# Designing a minibinder for TnpV

The target is the TnpV protein from Bacillaceae, or possibly one domain of it.

Target sequence: MVDYTMKEDGNLYPDIVNQNTSPLGTFGKQAMTYLQENNPLKFQEMKLQGNLMEKLQEIDNLAKEKVIMLMKELEEKNPISKTEDTLLKTKHKNQLKMQAEEIVMKEYVLPTIQ

Starting minibinder: SHYLREQIEEALRLTKLIIARLQEQGDYPLKRRTEDIAQAIEAARDKPAELYILFKQVDQIAAGL

Every structure and every effect on binding described here comes from computation, not from experiment.

## The first helix and the end of the third

We begin with Leu17Asn in the binder, which is predicted to diminish binding sharply. In the starting design, our current lead, Leu17 sits on the first helix and rests against the target's Glu45, Leu48 and Gln49. With asparagine there, the model cannot place the binder reliably. A polar amide is probably a poor cover for Leu48 and the carbon stems of its neighbors.

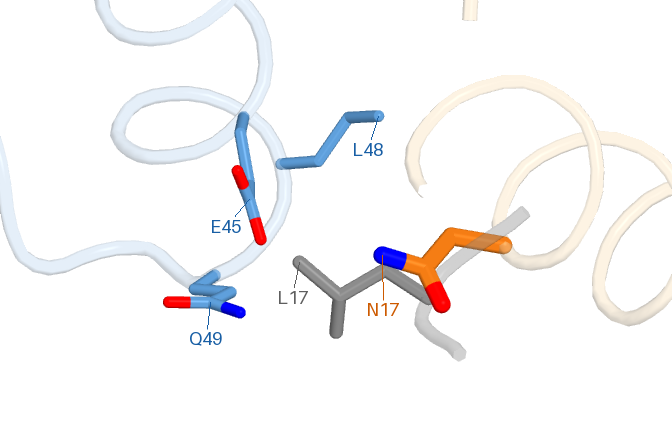
Leu17Asn beside target Glu45, Leu48 and Gln49, with the old side chain in gray, the new one in orange and the target's residues in blue. Here and below, any dashes link polar atoms that lie close in one sampled model; the text follows the consensus of the predictions, so the two can differ.

Next comes Ala11Leu, and the design ranks far worse. Ala11, also on the binder's first helix, only grazes target Leu41, and the leucine variant has no dependable bound structure. Two leucines might seem natural partners, but there may be room here for little more than a methyl group.

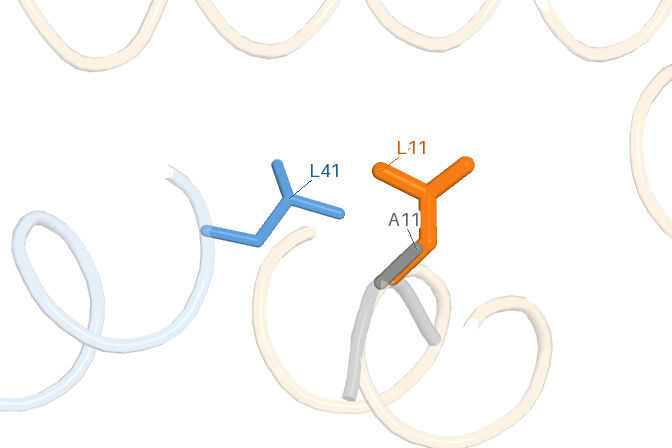
Ala11Leu next to target Leu41.

With Ala62Ser, the modelled interface deteriorates severely. Ala62, on the binder's third helix, lies against target Gln44, and the serine leaves the binding arrangement uncertain. The added hydroxyl may lose its contact with water without finding a hydrogen-bond partner, and serine is also less inclined to form a helix. We keep the starting design.

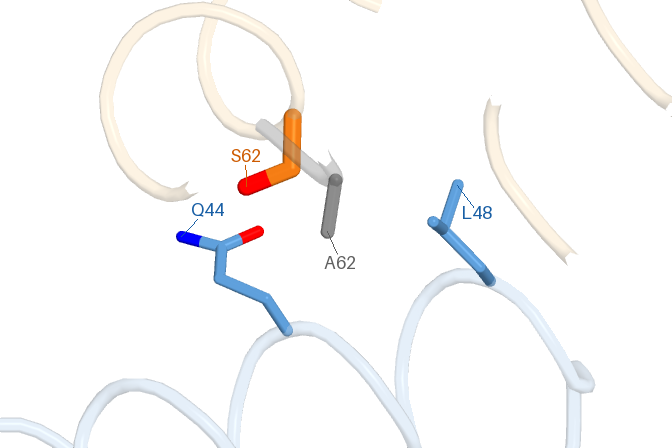
Ala62Ser with target Gln44 and Leu48.

## The second helix

Our next trial is Gln39Arg, and the binder is predicted to bind more tightly. Neither the glutamine nor the arginine at this position on its second helix makes lasting contact with the target, so the contacts do not explain the gain. We carry Arg39 forward in the current lead.

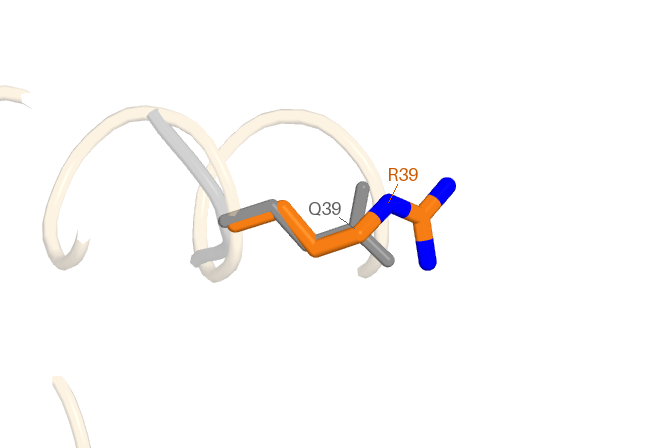
Gln39Arg in the binder, with no target residue near enough to draw.

One turn along the same helix, Ala43Ser leaves predicted binding essentially unchanged. Neither side chain engages the target, which may be why a swap that was so costly at binder position 62 is tolerated here. The current lead keeps its alanine.

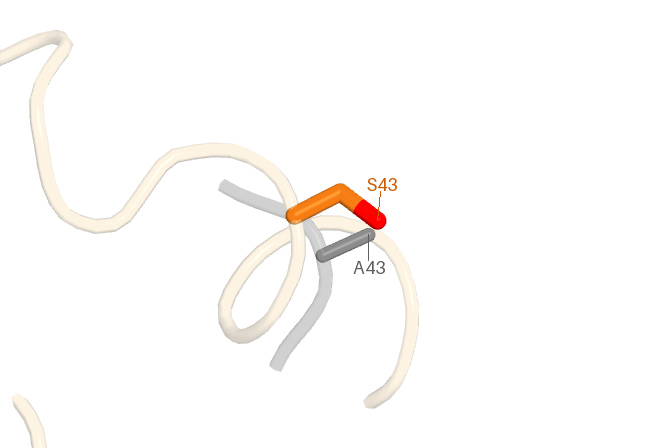
Ala43Ser in the binder, with no target residue within drawing range.

## The face around target Leu41, Gln44 and Leu48

Back on the third helix, Ala62His ranks far worse. The close fit of the binder's alanine against target Gln44 gives way to a complex that the model cannot settle. Both a small polar group and a bulky ring have now fared badly, which suggests that this spot suits something both small and nonpolar.

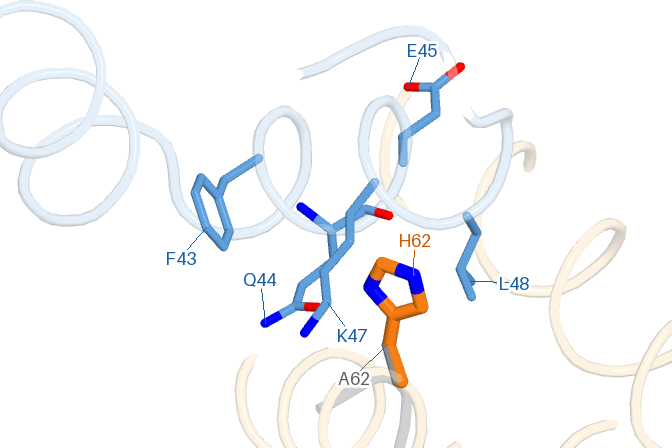
Ala62His, overlaid on the earlier design's pose, with target Phe43, Gln44, Glu45, Lys47 and Leu48.

Now we pair Arg13Tyr with Asp59Asn, and predicted binding drops steeply. In the current lead, binder Arg13 forms a salt bridge with target Glu45, while binder Asp59, on the third helix, makes a hydrogen bond to target Gln44. The variant has no trustworthy placement. Tyrosine cannot supply the positive charge, whereas asparagine could in principle still form a hydrogen bond, but this trial cannot apportion the loss.

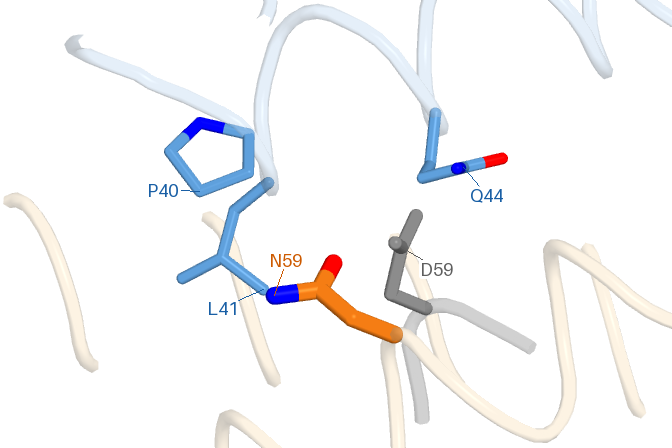
Asp59Asn near target Pro40, Leu41 and Gln44.

Leu17Ala together with Ile18Met is predicted to bind much more weakly. Binder Leu17 had spanned target Glu45, Leu48 and Gln49, with Ile18 just brushing Leu48, and now no clear docking emerges. Alanine is nonpolar but short, so position 17 may need leucine's reach as well as its oily character. The methionine could also share the blame.

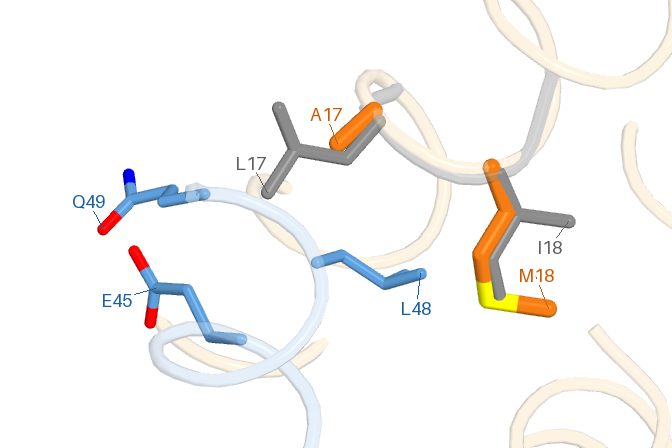
Leu17Ala and Ile18Met, overlaid on the earlier design's pose, with target Glu45, Leu48 and Gln49.

When Leu17Asn is combined with Asp59Phe, the modelled interface deteriorates badly. The substitutions remove the leucine that covers target Leu48 and the aspartate that bonds to target Gln44, and the binder's position becomes unreliable. Leu17Asn was already very damaging alone, so we learn only that phenylalanine at position 59 does not rescue it.

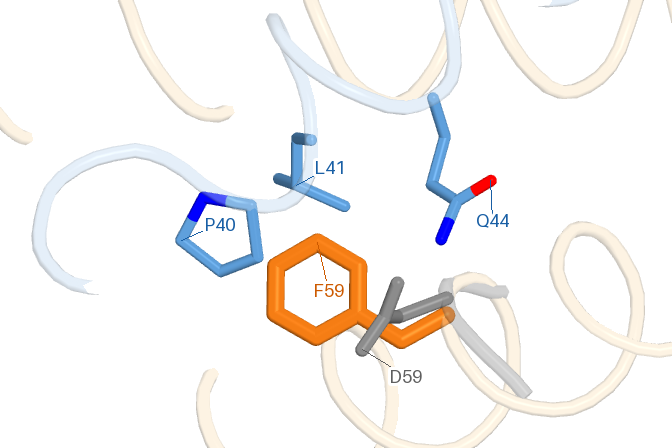
Asp59Phe, overlaid on the earlier design's pose, with target Pro40, Leu41 and Gln44.

The pair Phe55Leu and Asp59Tyr is predicted to diminish binding greatly. On the binder's third helix, Phe55 had leaned on target Leu41, one turn from the hydrogen bond between Asp59 and target Gln44. Again the model finds no convincing complex. The smaller leucine might leave a gap, or the tyrosine ring might crowd the target, and we cannot separate the two. None of these variants displaces the current lead.

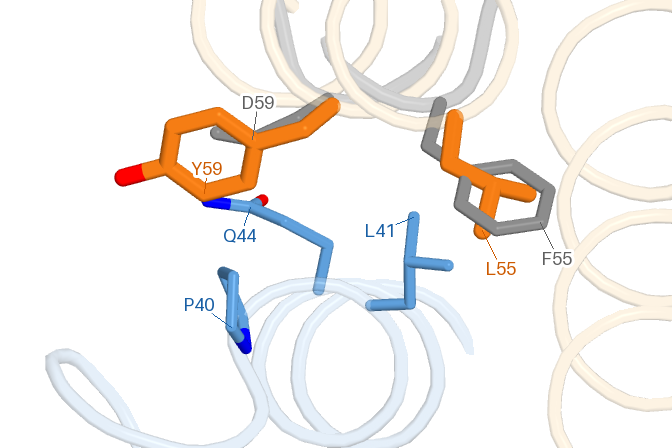
Asp59Tyr and Phe55Leu with target Pro40, Leu41 and Gln44.

## The ends of the binder

With Ser1Gly and Leu65Val, the design ranks worse. Binder position 1 stays clear of the target with either residue. At the other end, Leu65 sits in a loop against target Leu48, and valine keeps that contact. The shorter side chain may cover Leu48 less fully, though the glycine could contribute too. Both substitutions are set aside.

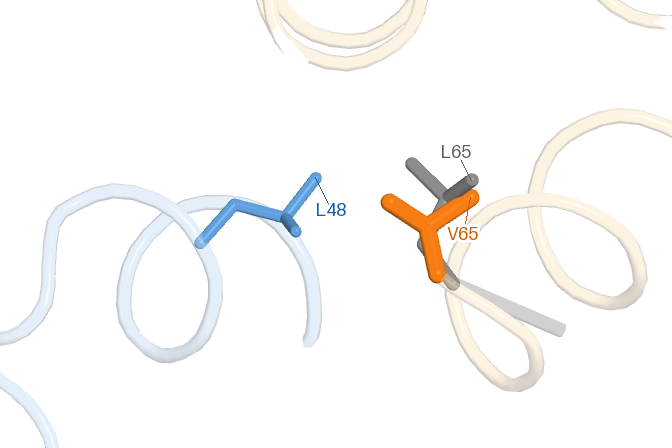
Leu65Val beside target Leu48.

## The patch around target Pro40 and Leu41

Asp59Leu, made on its own, is predicted to boost binding. The binder gives up its hydrogen bond to target Gln44, and the leucine instead nestles against Pro40, Leu41 and Gln44. Binder Ala11 also comes into firmer contact with target Leu41.

Proline and leucine offer a nonpolar surface, and covering it seems to be worth more than the hydrogen bond. The earlier asparagine, phenylalanine and tyrosine at this position each came with another substitution, so they cannot tell us whether leucine is uniquely suitable. Leu59 joins Arg39 in the current lead.

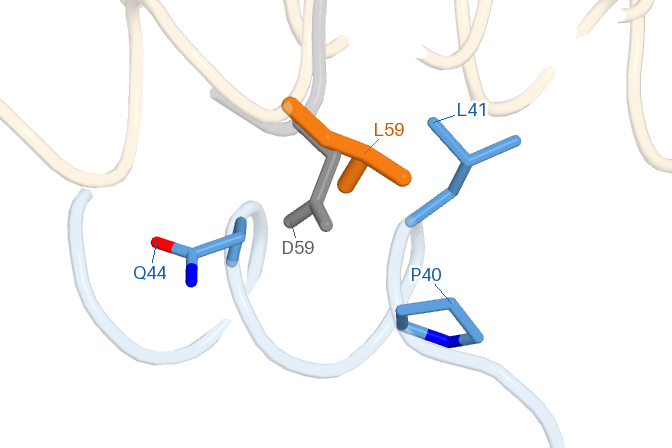
Asp59Leu with target Pro40, Leu41 and Gln44.

Next we make Glu10Ile and Leu54Tyr together, and the modelled interface improves. Going into this trial, Glu10 on the binder's first helix makes a hydrogen bond to target Asn39, a loop residue. Isoleucine instead lies against target Leu41, Lys42 and Glu45, while binder Gln7 takes over the bond to Asn39 and also meets Leu41.

Isoleucine plausibly helps by covering nonpolar surface and by removing a negative charge that, in the starting model, lay close to target Glu45. Position 54, on the binder's third helix, makes no persistent contact before or after, but without a separate test we cannot credit the isoleucine alone. Both substitutions enter the current lead.

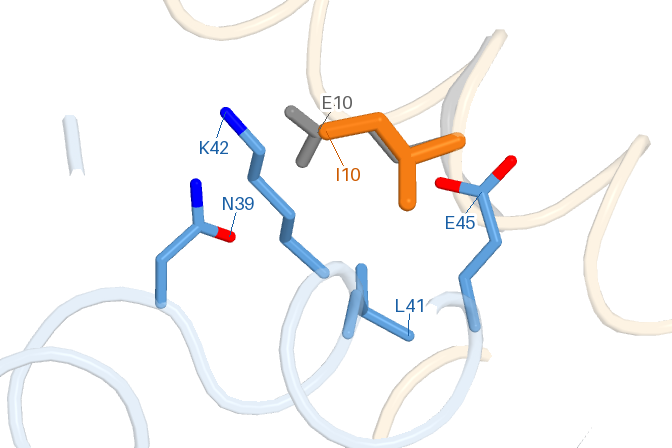
Glu10Ile with target Asn39, Leu41, Lys42 and Glu45.

## The first helix opposite target Glu45

The Arg13Asn variant is predicted to bind more weakly. Binder Arg13 both lies along target Glu45 and forms a salt bridge with it. The asparagine contacts target Gln44 instead, and the binder sits differently on the target. A long, positively charged side chain may therefore help to fix the binder's orientation. We keep the arginine.

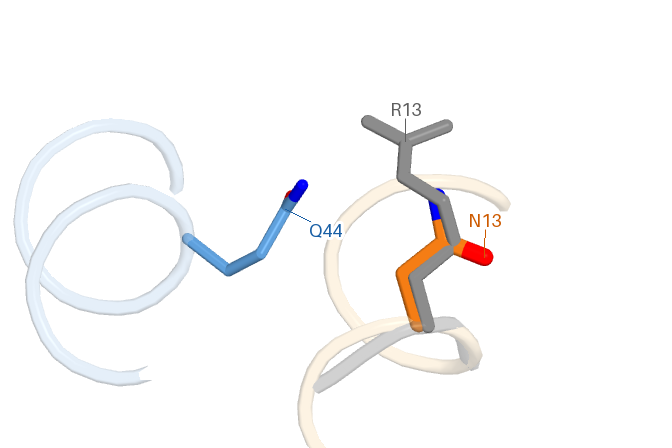
Arg13Asn with target Gln44, the previous binder overlaid on the new pose.

Leu14Ser also ranks worse than the current lead. Binder Leu14 fits among target Leu41, Gln44 and Glu45, whereas serine only skims Leu41, Glu45 and Leu48.

The effects spread along the binder. Leu17 loses its contacts with target Glu45 and Gln49, and Leu65 loses target Leu48. In exchange, Ile18 settles against Leu48 and Arg21 makes a hydrogen bond to that residue's backbone. These new contacts apparently do not make up for the loss of a central nonpolar side chain.

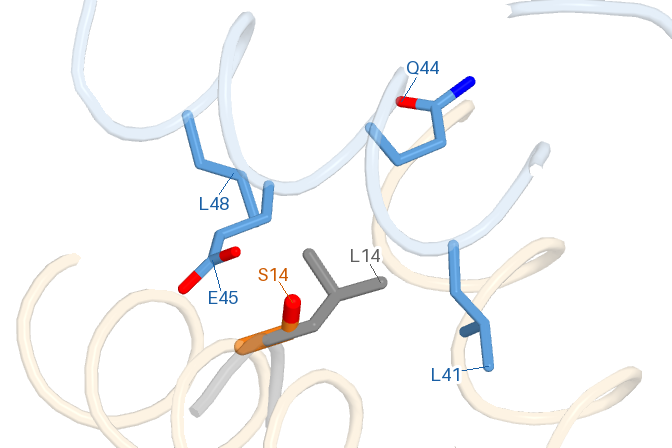
Leu14Ser with target Leu41, Gln44, Glu45 and Leu48.

At the same position, Leu14Arg is predicted to diminish binding drastically. With leucine's fit against target Leu41, Gln44 and Glu45 gone, the model offers no credible complex. We might have expected arginine to pair with Glu45, but a long, charged side chain is probably hard to bury here. Taken with the serine, this points to a site for a medium-sized nonpolar residue, and Leu14 stays.

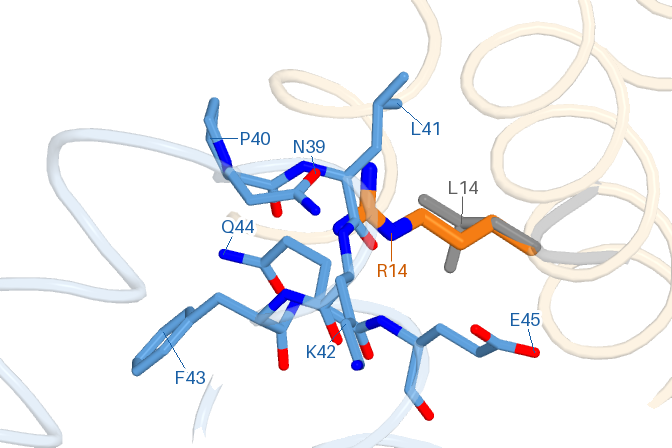
Leu14Arg, overlaid on the earlier design's pose, with the target stretch from Asn39 to Glu45.

## The rim of the interface

With Ile10Asn and Phe55Trp, the modelled interface deteriorates. Binder Ile10 had reached target Leu41, Lys42 and Glu45, and asparagine retains only Leu41. Tryptophan, like the phenylalanine before it, rests on Leu41. The reduced contact fits a preference for a nonpolar residue at position 10, although the larger ring may carry its own cost. Neither substitution is kept.

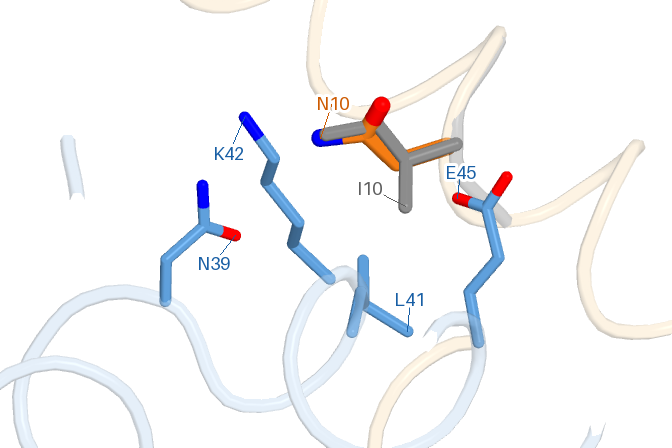
Ile10Asn with target Asn39, Leu41, Lys42 and Glu45, the previous binder overlaid on the new pose.

Combining Arg13Asn with Arg21Tyr gives a design that ranks worse. As before, binder Asn13 trades the salt bridge with target Glu45 for contact with Gln44, and the binder shifts. Arg21, further along the first helix, had only a glancing contact with target Leu48, and tyrosine makes no consistent one. Arg13Asn alone behaved similarly, so it may well account for the loss.

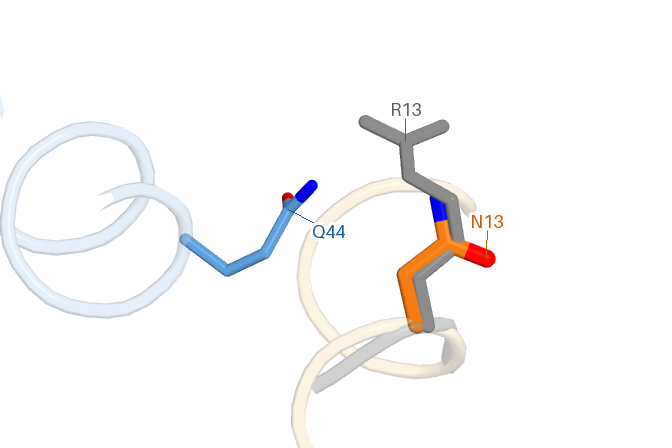
Arg13Asn with target Gln44, the previous binder overlaid on this variant's pose.

## What this target wants

The best design overall carries Glu10Ile, Gln39Arg, Leu54Tyr and Asp59Leu. It ranks far better than the starting design, and its interface is predicted with confidence.

Final minibinder: SHYLREQIEIALRLTKLIIARLQEQGDYPLKRRTEDIARAIEAARDKPAELYIYFKQVLQIAAGL

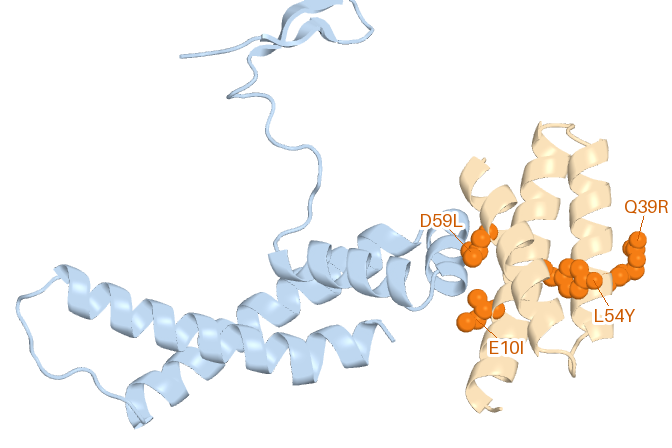
The whole final complex, with the target in pale blue, the binder in pale orange and the side chains that differ from the start as orange spheres.

The predictions favor a largely nonpolar face, built from the binder's first and third helices, laid over the target from Pro40 to Gln49. Target Leu41 is its hub, surrounded by binder Ile10, Ala11, Leu14, Phe55 and Leu59, while binder Leu17 and Leu65 cover target Leu48. Medium-sized aliphatic side chains are favored at binder positions 14, 17 and 59, and probably at 10 and 65. Phenylalanine remains the choice at 55, though its alternatives were tested only in pairs. Positions 11 and 62 appear to need the small size of alanine.

The favored polar contacts are the salt bridge from binder Arg13 to target Glu45 and, untested by substitution, the hydrogen bond from binder Gln7 to target Asn39. Binder Arg39 and Tyr54 come along without any direct role that the contacts reveal.

The predictions argue against polar or charged residues at binder positions 14 and 17, added bulk at 11, a hydroxyl or ring at 62, and removing the long, positive side chain at 13. They also caution against keeping a hydrogen bond for its own sake, since at position 59 a leucine covering the target's nonpolar surface is predicted to bind more tightly.